A flat protein surface offers no deep pocket, so a binder must assemble its grip from unlike kinds of chemistry. An exposed strand edge needs backbone hydrogen bonds, aromatic rings need nonpolar cover, and charged groups need partners that repay the loss of water. Our target, the two component regulator with propeller domain from Edaphobacter modestus, presents strands, aromatics and charges side by side. Every structure and binding outcome discussed here is computed, not measured.

Target sequence: MWFATRDGLNRYDGNAFVVYKNSPNDSGSLSSNFLQDLMQDDHGYLWIATNTGANKFDPETERCTRYVHDPDNPNTLGGASVKSIAQDNRGSFWFGTEDSGLDKVDPRTGTFTHYRNDSDGQFVGRIIELIEDTHREIWFVGERGLFHLNQQTGHFPSCNQDWHQRRQCV

Starting minibinder, 86 residues: MRYTDDEMLDLIEGMVRRTPSLAGVDRAAVRAQTERWLRAALAEAGGDRFEIVRQNDDIIKIRPARQDGQDEYSLPVLVILFNPKR

Computed backbone of the complex, before any changes:
Amino acid sequence: MWFATRDGLNRYDGNAFVVYKNSPNDSGSLSSNFLQDLMQDDHGYLWIATNTGANKFDPETERCTRYVHDPDNPNTLGGASVKSIAQDNRGSFWFGTEDSGLDKVDPRTGTFTHYRNDSDGQFVGRIIELIEDTHREIWFVGERGLFHLNQQTGHFPSCNQDWHQRRQCV
Amino acid sequence: MRYTDDEMLDLIEGMVRRTPSLAGVDRAAVRAQTERWLRAALAEAGGDRFEIVRQNDDIIKIRPARQDGQDEYSLPVLVILFNPKR
């Protein structure tokens, strides 16, 4: 059992808790103790959203690969604070950022794609949460409402501003 | 009783630590027991300040309850994953 908290990552195996925190001198530790989301991918790695980036945590080695924003490198996260993480049905990861839209990463190549605008050219706004429905379709909830992620293209076919559709996914 | 977010997490963690070994226990039973403890902890800590959100069979989130005039849900204070693949 895993717990993402505002003060690190905890593992409970039925007997003991093991606590994982940021260590500034250890690049294989969490990027921050302030954890905002937790998911497990299809390979058993944990993906951890923080206020300073995302982390891929290997439960066997207990080590993180950090995905952090570098403003001088466009092949990194588009923003520092990651609110939510989801994996699409093609194995790519999506990061909902506080102020920079969505980022997609292919974990095999490390290539980032940034999605800031909808199909009408409007900024998608603050991302609050990525949600997987019962059909493994990904939606994101933000300040502009609810958007459906097209997993075949990684693009939104249209901006949905229908207030009632926001409630259907939350 | 007024609990801070950290005190809430400490209370929940303390309840989980008092659980006997979960080895060989059915996953649905562990989840149901954890949900019962979470509800008891939230009731003790001051009622409706927090809500439990079930995202799927593997994940439970606890977040501050949505307040009047708030356009969006607050960030989770705790995310629990029940199905480690390793």

Initially, the binder's third strand pairs with the target backbone through V79 and L81, at target A4 and W2. Its first helix lies against target Y12 and F17, while binder K61 and R63 face an acidic patch formed by target D37 and E129.

## Candidate 1: Y73->D and K85->A

With Y73->D and K85->A, both in loops, predicted affinity stays level with the starting design. Binder Y73 only grazes target I128, and aspartate finds no steady partner. Alanine at 85 gives up lysine's hydrogen bonds to target Q40 and D41, while binder L75 gains contact with target F34. Neither original side chain seems essential in this pose.

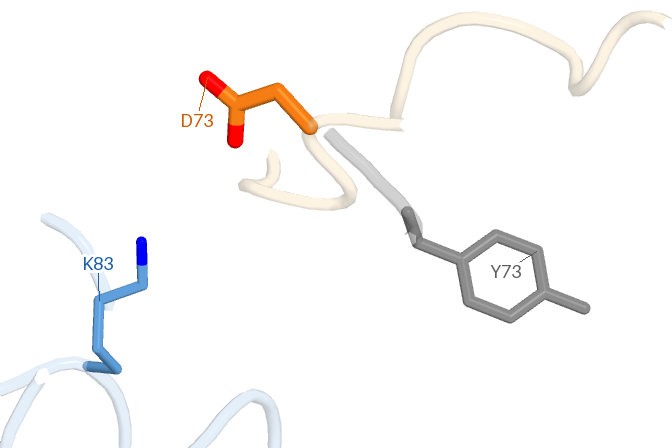
Y73->D near target K83, with the old binder overlaid on the new pose; in all close-ups, old side chains are gray, new ones orange and target residues blue. Dashes in these pictures mark polar contacts in a single prediction; a bond that most other predictions lack is treated as absent in the text.

## Candidate 2: L75->A

The loop mutation L75->A probably leaves the binder holding the target just as tightly. Leucine rests against target K83, whereas alanine makes a backbone hydrogen bond to target R6. Other contacts come and go, and the gains may offset the lost packing.

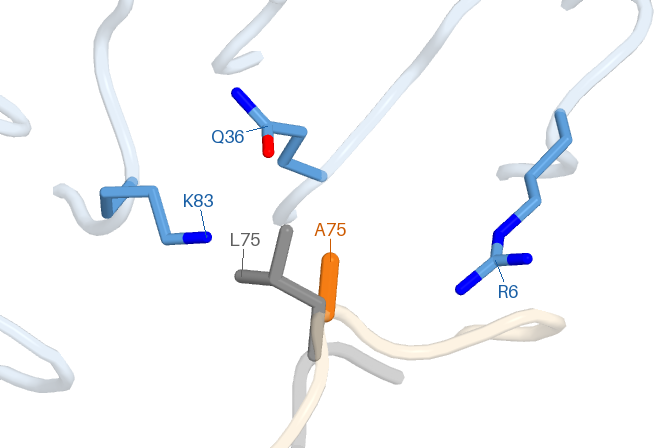
L75->A with target R6, Q36 and K83.

## Candidate 3: L9->I and E13->A

In the first helix, L9->I with E13->A seems inconsequential for predicted binding. Isoleucine settles against target T5, which leucine only brushes, but alanine is too short to keep glutamate's packing on target F17. One small contact apparently replaces another.

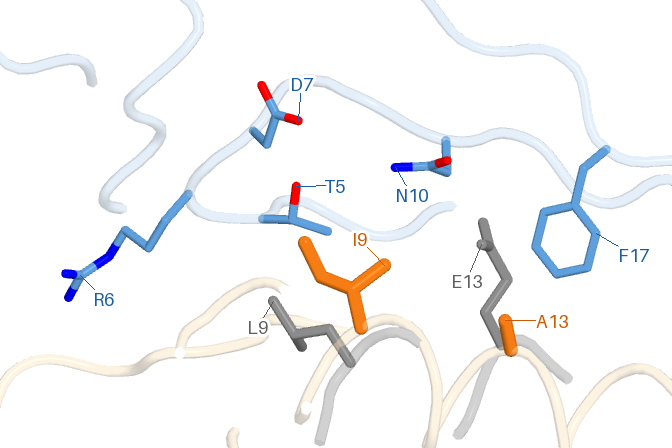
L9->I and E13->A with target T5, R6, D7, N10 and F17.

## Candidate 4: D71->E and L81->M

Following D71->E in a loop and L81->M in the third strand, modelled binding is essentially unaltered. Neither acid at 71 holds a target contact. Methionine keeps the backbone pairing with target W2 and the contact with Q40, but trades packing on W2 for L38, M39 and L46. Since strand pairing uses main-chain atoms, it can survive such a swap.

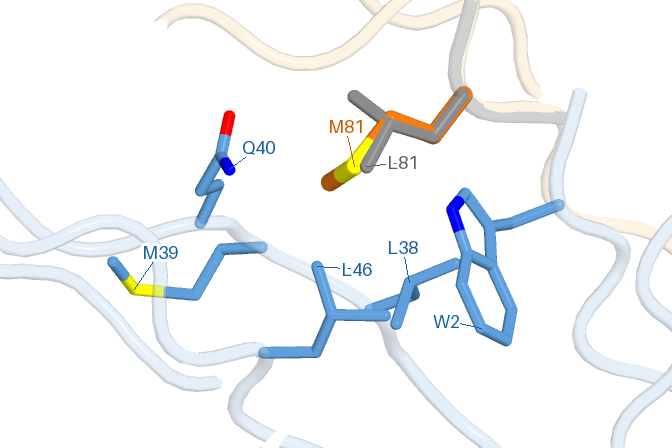
L81->M with target W2, L38, M39, Q40 and L46.

## Candidate 5: K61->R and E72->L

For the variant with K61->R in the second strand and E72->L in a loop, predicted affinity holds steady. Lysine forms salt bridges with target D37 and E129, and arginine retains the one to D37. Leucine at 72 loosens the contact with target I128. Preserving the positive charge at 61 may be what makes the exchange tolerable.

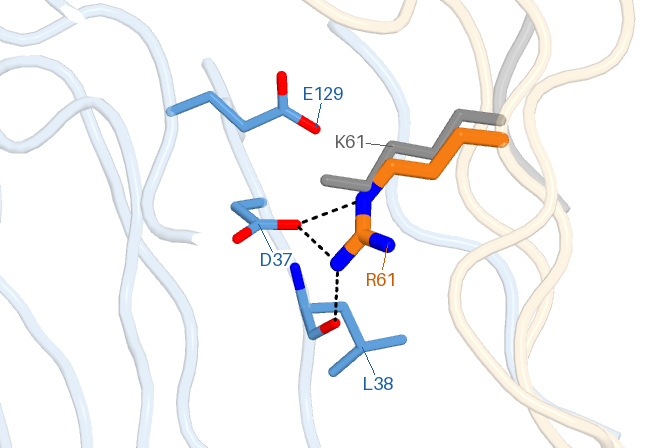
K61->R with target D37, L38 and E129.

## Candidate 6: E13->M and A41->M

The helix mutations E13->M and A41->M are expected to leave binding about as tight. Methionine at 13 lies on target F17 as glutamate does, and position 41 stays clear of the target. Extra hydrophobicity brings no evident reward here.

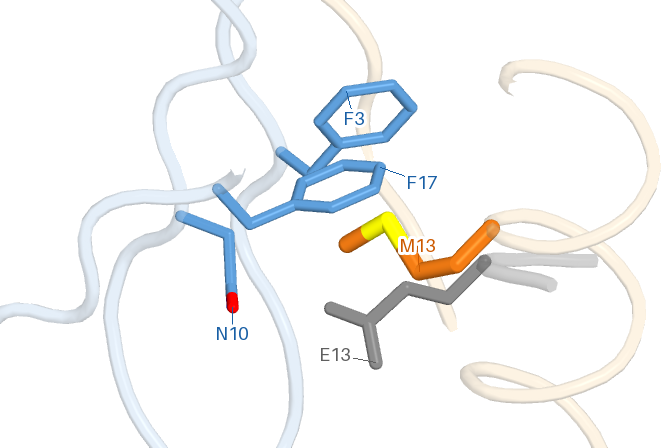
E13->M with target F3, N10 and F17.

## Candidate 7: V77->I and F82->Y

Placing V77->I and F82->Y in the loops flanking the third strand appears neutral for predicted binding. Isoleucine firms up valine's marginal contact with target R6, and tyrosine covers target M1 as phenylalanine does. Both substitutions preserve the side chain's general shape.

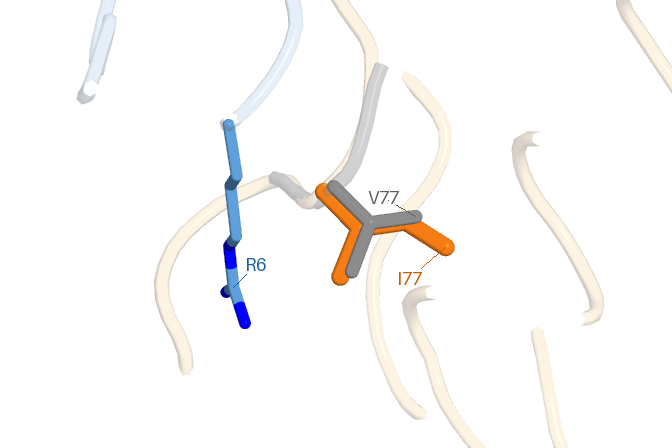
V77->I with target R6.

## Candidate 8: V30->A and R86->T

After V30->A in the second helix and R86->T at the C-terminus, computed binding is much the same. Alanine loses a faint contact with target M1. Threonine loses arginine's packing on target P59 and E60 and its salt bridge to E60. A salt bridge at a chain end may be worth little because water competes for both charges.

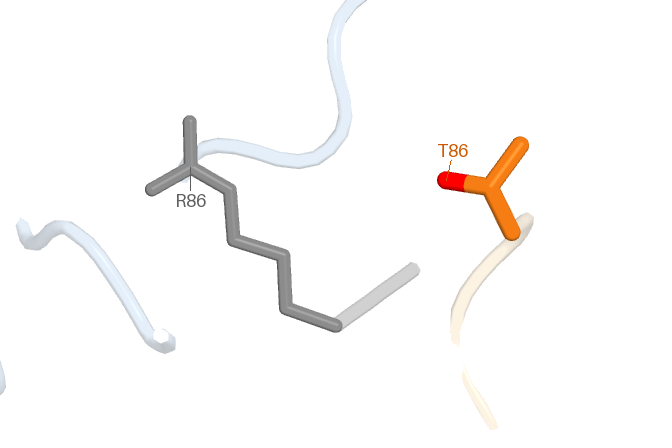
R86->T with the old binder overlaid on the new pose and no target residue near enough to draw.

## Candidate 9: V16->A and Y73->E

With V16->A in the first helix and Y73->E in a loop, predicted affinity rises. Alanine still packs on target Y12 and F17, and glutamate, like tyrosine, only skims target I128. Binder L9 now reaches target F3 and N10, although binder D6 comes close to the like-charged target D7. A smaller residue at 16 might let the helix settle differently, but neither mutation is tested alone. Both are carried forward in the best design so far.

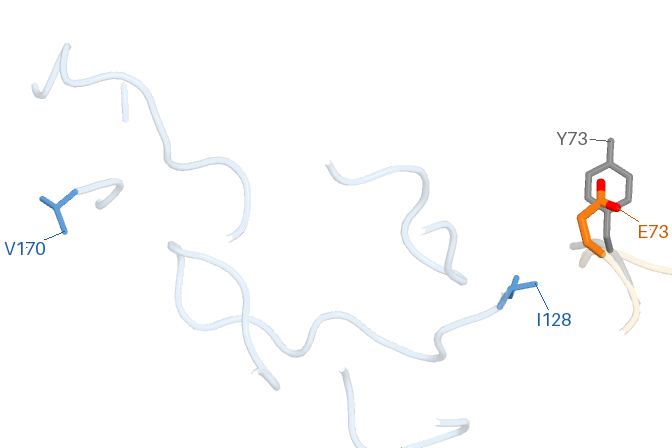
Y73->E with target I128 and V170.

## Candidate 10: K61->A and K85->L

Together, K61->A in the second strand and K85->L in the tail probably leave the binder binding far less tightly. No reliable bound arrangement emerges, so we can only consider what is removed: the lysine pairing with target D37 and E129, and the lysine lying against target Q40. Candidate 1 tolerates losing K85, which points toward the charge at 61, though this pair cannot establish that.

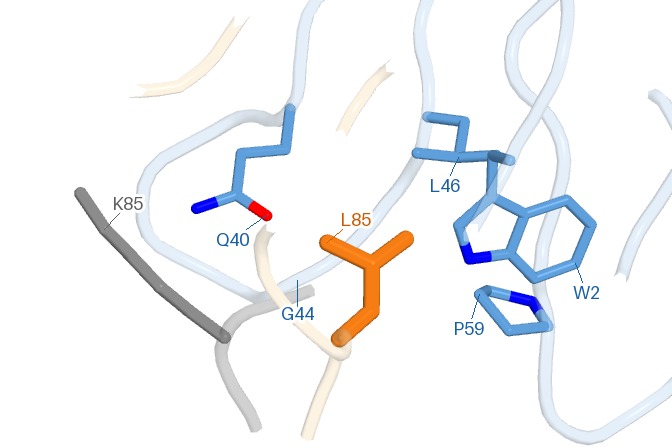
K85->L with target W2, Q40, G44, L46 and P59.

## Candidate 11: D5->L

In the best design so far, the first-helix mutation D5->L appears strongly favorable to predicted binding. Aspartate packs on target R6 and hydrogen-bonds to its backbone, yet leucine has no steady target contact at all. Instead, the pose shifts. Binder L9 leaves target F3 and N10, and binder D6 moves away from target D7. Binder L22, V30 and Q33 now meet target M1, Y12 and F17, respectively.

We may infer that releasing a polar tether lets the binder find a better seat, with less charge repulsion and its second helix against the aromatics. This variant becomes the best design so far.

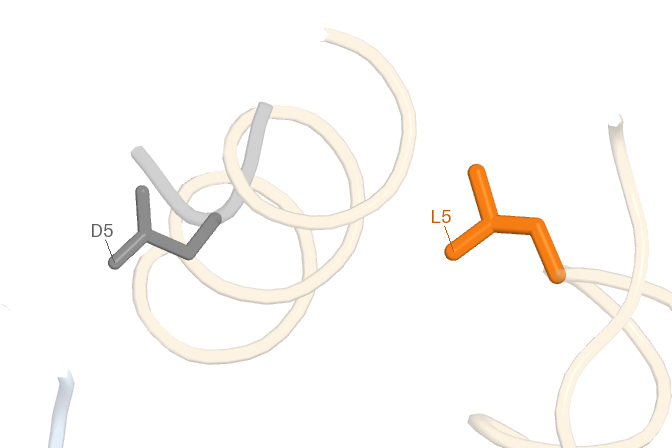
D5->L with the old binder overlaid on the new pose and no target residue within drawing range.

## Candidate 12: V77->F

Following the loop mutation V77->F, predicted binding is reduced. Valine now packs on target Q36, whereas phenylalanine only brushes A4, T5 and Q36. Binder K61 and V79 also lose packing on target D37, and K61 loses its hydrogen bond to the target K83 backbone. Isoleucine is tolerated in the earlier pose, so the ring may simply be too bulky, disturbing its neighbors.

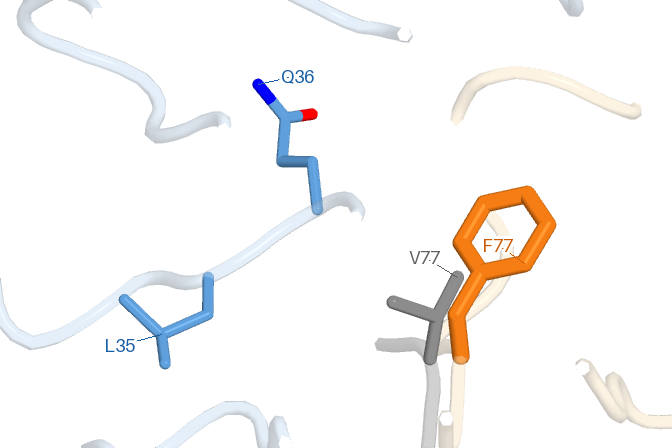
V77->F with target L35 and Q36.

## Candidate 13: V53->P and E72->K

For V53->P in the first strand with E72->K in a loop, computed affinity stays level. Proline preserves valine's contact with target E129. Reversing the charge at 72 breaks a salt bridge to target R126, while binder V30 gains contact with target F3. That bridge seems dispensable or compensated.

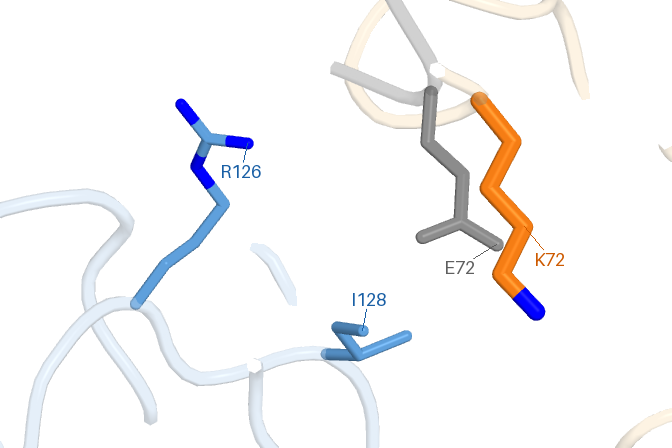
E72->K with target R126 and I128.

## Candidate 14: V25->I and E73->Y

The loop mutations V25->I and E73->Y probably make the binder hold the target more tightly. Isoleucine keeps contact with target Y12 but not G14, and binder D26 gains a backbone hydrogen bond to Y12. Glutamate at 73 sits uncomfortably near the like-charged target E98. Tyrosine removes that repulsion and keeps the backbone bond to target K83. It also packs on target E98, R126, I127, I128 and G142, and hydrogen-bonds to the backbones of R126 and E143.

The same tyrosine barely reaches the target at the start, so its value plausibly depends on the shifted pose. Credit belongs to the pair, and both mutations enter the best design so far.

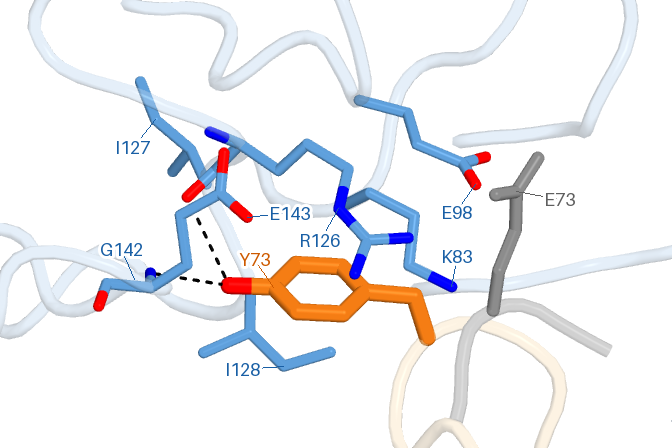
E73->Y with target K83, E98, R126, I127, I128, G142 and E143.

## Candidate 15: Y73->D and K85->T

Introducing Y73->D and K85->T into the loops seems strongly unfavorable to predicted binding. Aspartate forms a salt bridge with target R126 and keeps contact with K83 and I128, but loses most of the ring's packing. Threonine lets go of target Q40. The pose shifts, detaching binder L22, I25 and D26 from target M1 and Y12. Compare candidate 1, where similar mutations are neutral: the tyrosine now has much more to lose, although K85->T may share the blame.

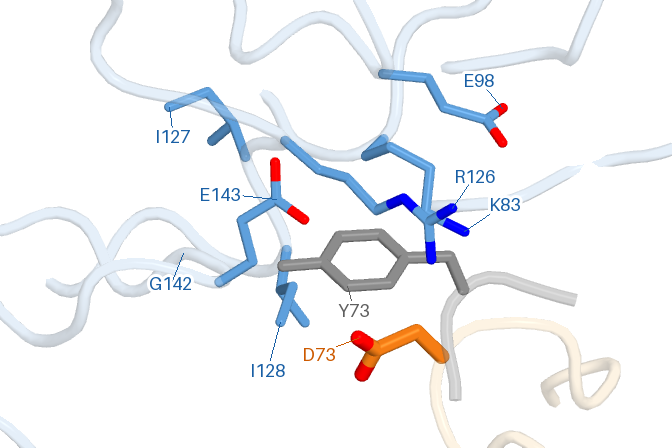
Y73->D with target K83, E98, R126, I127, I128, G142 and E143.

## What this target asks of a binder

The best design overall is candidate 14, with a confidently modelled interface and much stronger predicted binding than the start. It carries D5->L, V16->A and V25->I, with tyrosine restored at 73.

Final sequence: MRYTLDEMLDLIEGMARRTPSLAGIDRAAVRAQTERWLRAALAEAGGDRFEIVRQNDDIIKIRPARQDGQDEYSLPVLVILFNPKR

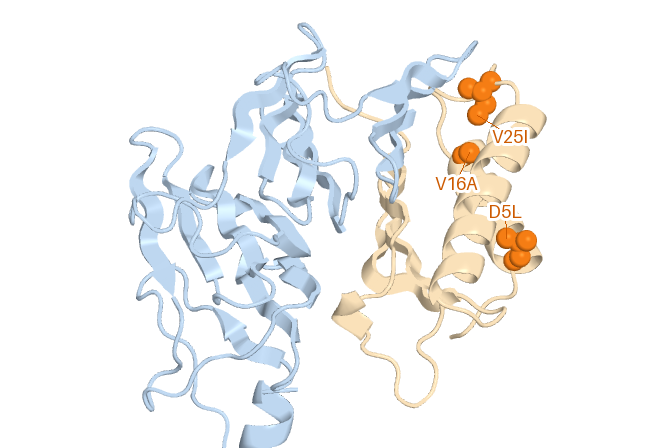
The final complex, with the target pale blue, the binder pale orange and side chains that differ from the start as orange spheres.

The predictions favor a nonpolar binder strand at 79 to 81, paired with target A4 and W2. Binder L22, I25, V30, Q33 and W37 supply largely nonpolar cover for target M1, F3, Y12 and F17. Positive side chains at binder 54 and 61 answer target D37 and E129, and K85 rests on target Q40. In this pose, tyrosine suits binder position 73, offering a ring for packing and a hydroxyl for hydrogen bonding, while position 77 prefers a compact branched residue.

The models argue against aspartate at binder position 5, a bulky ring at 77 and, less certainly, removing the charge at 61. They also discourage an acid at 73 once that loop lies against target E98 and R126.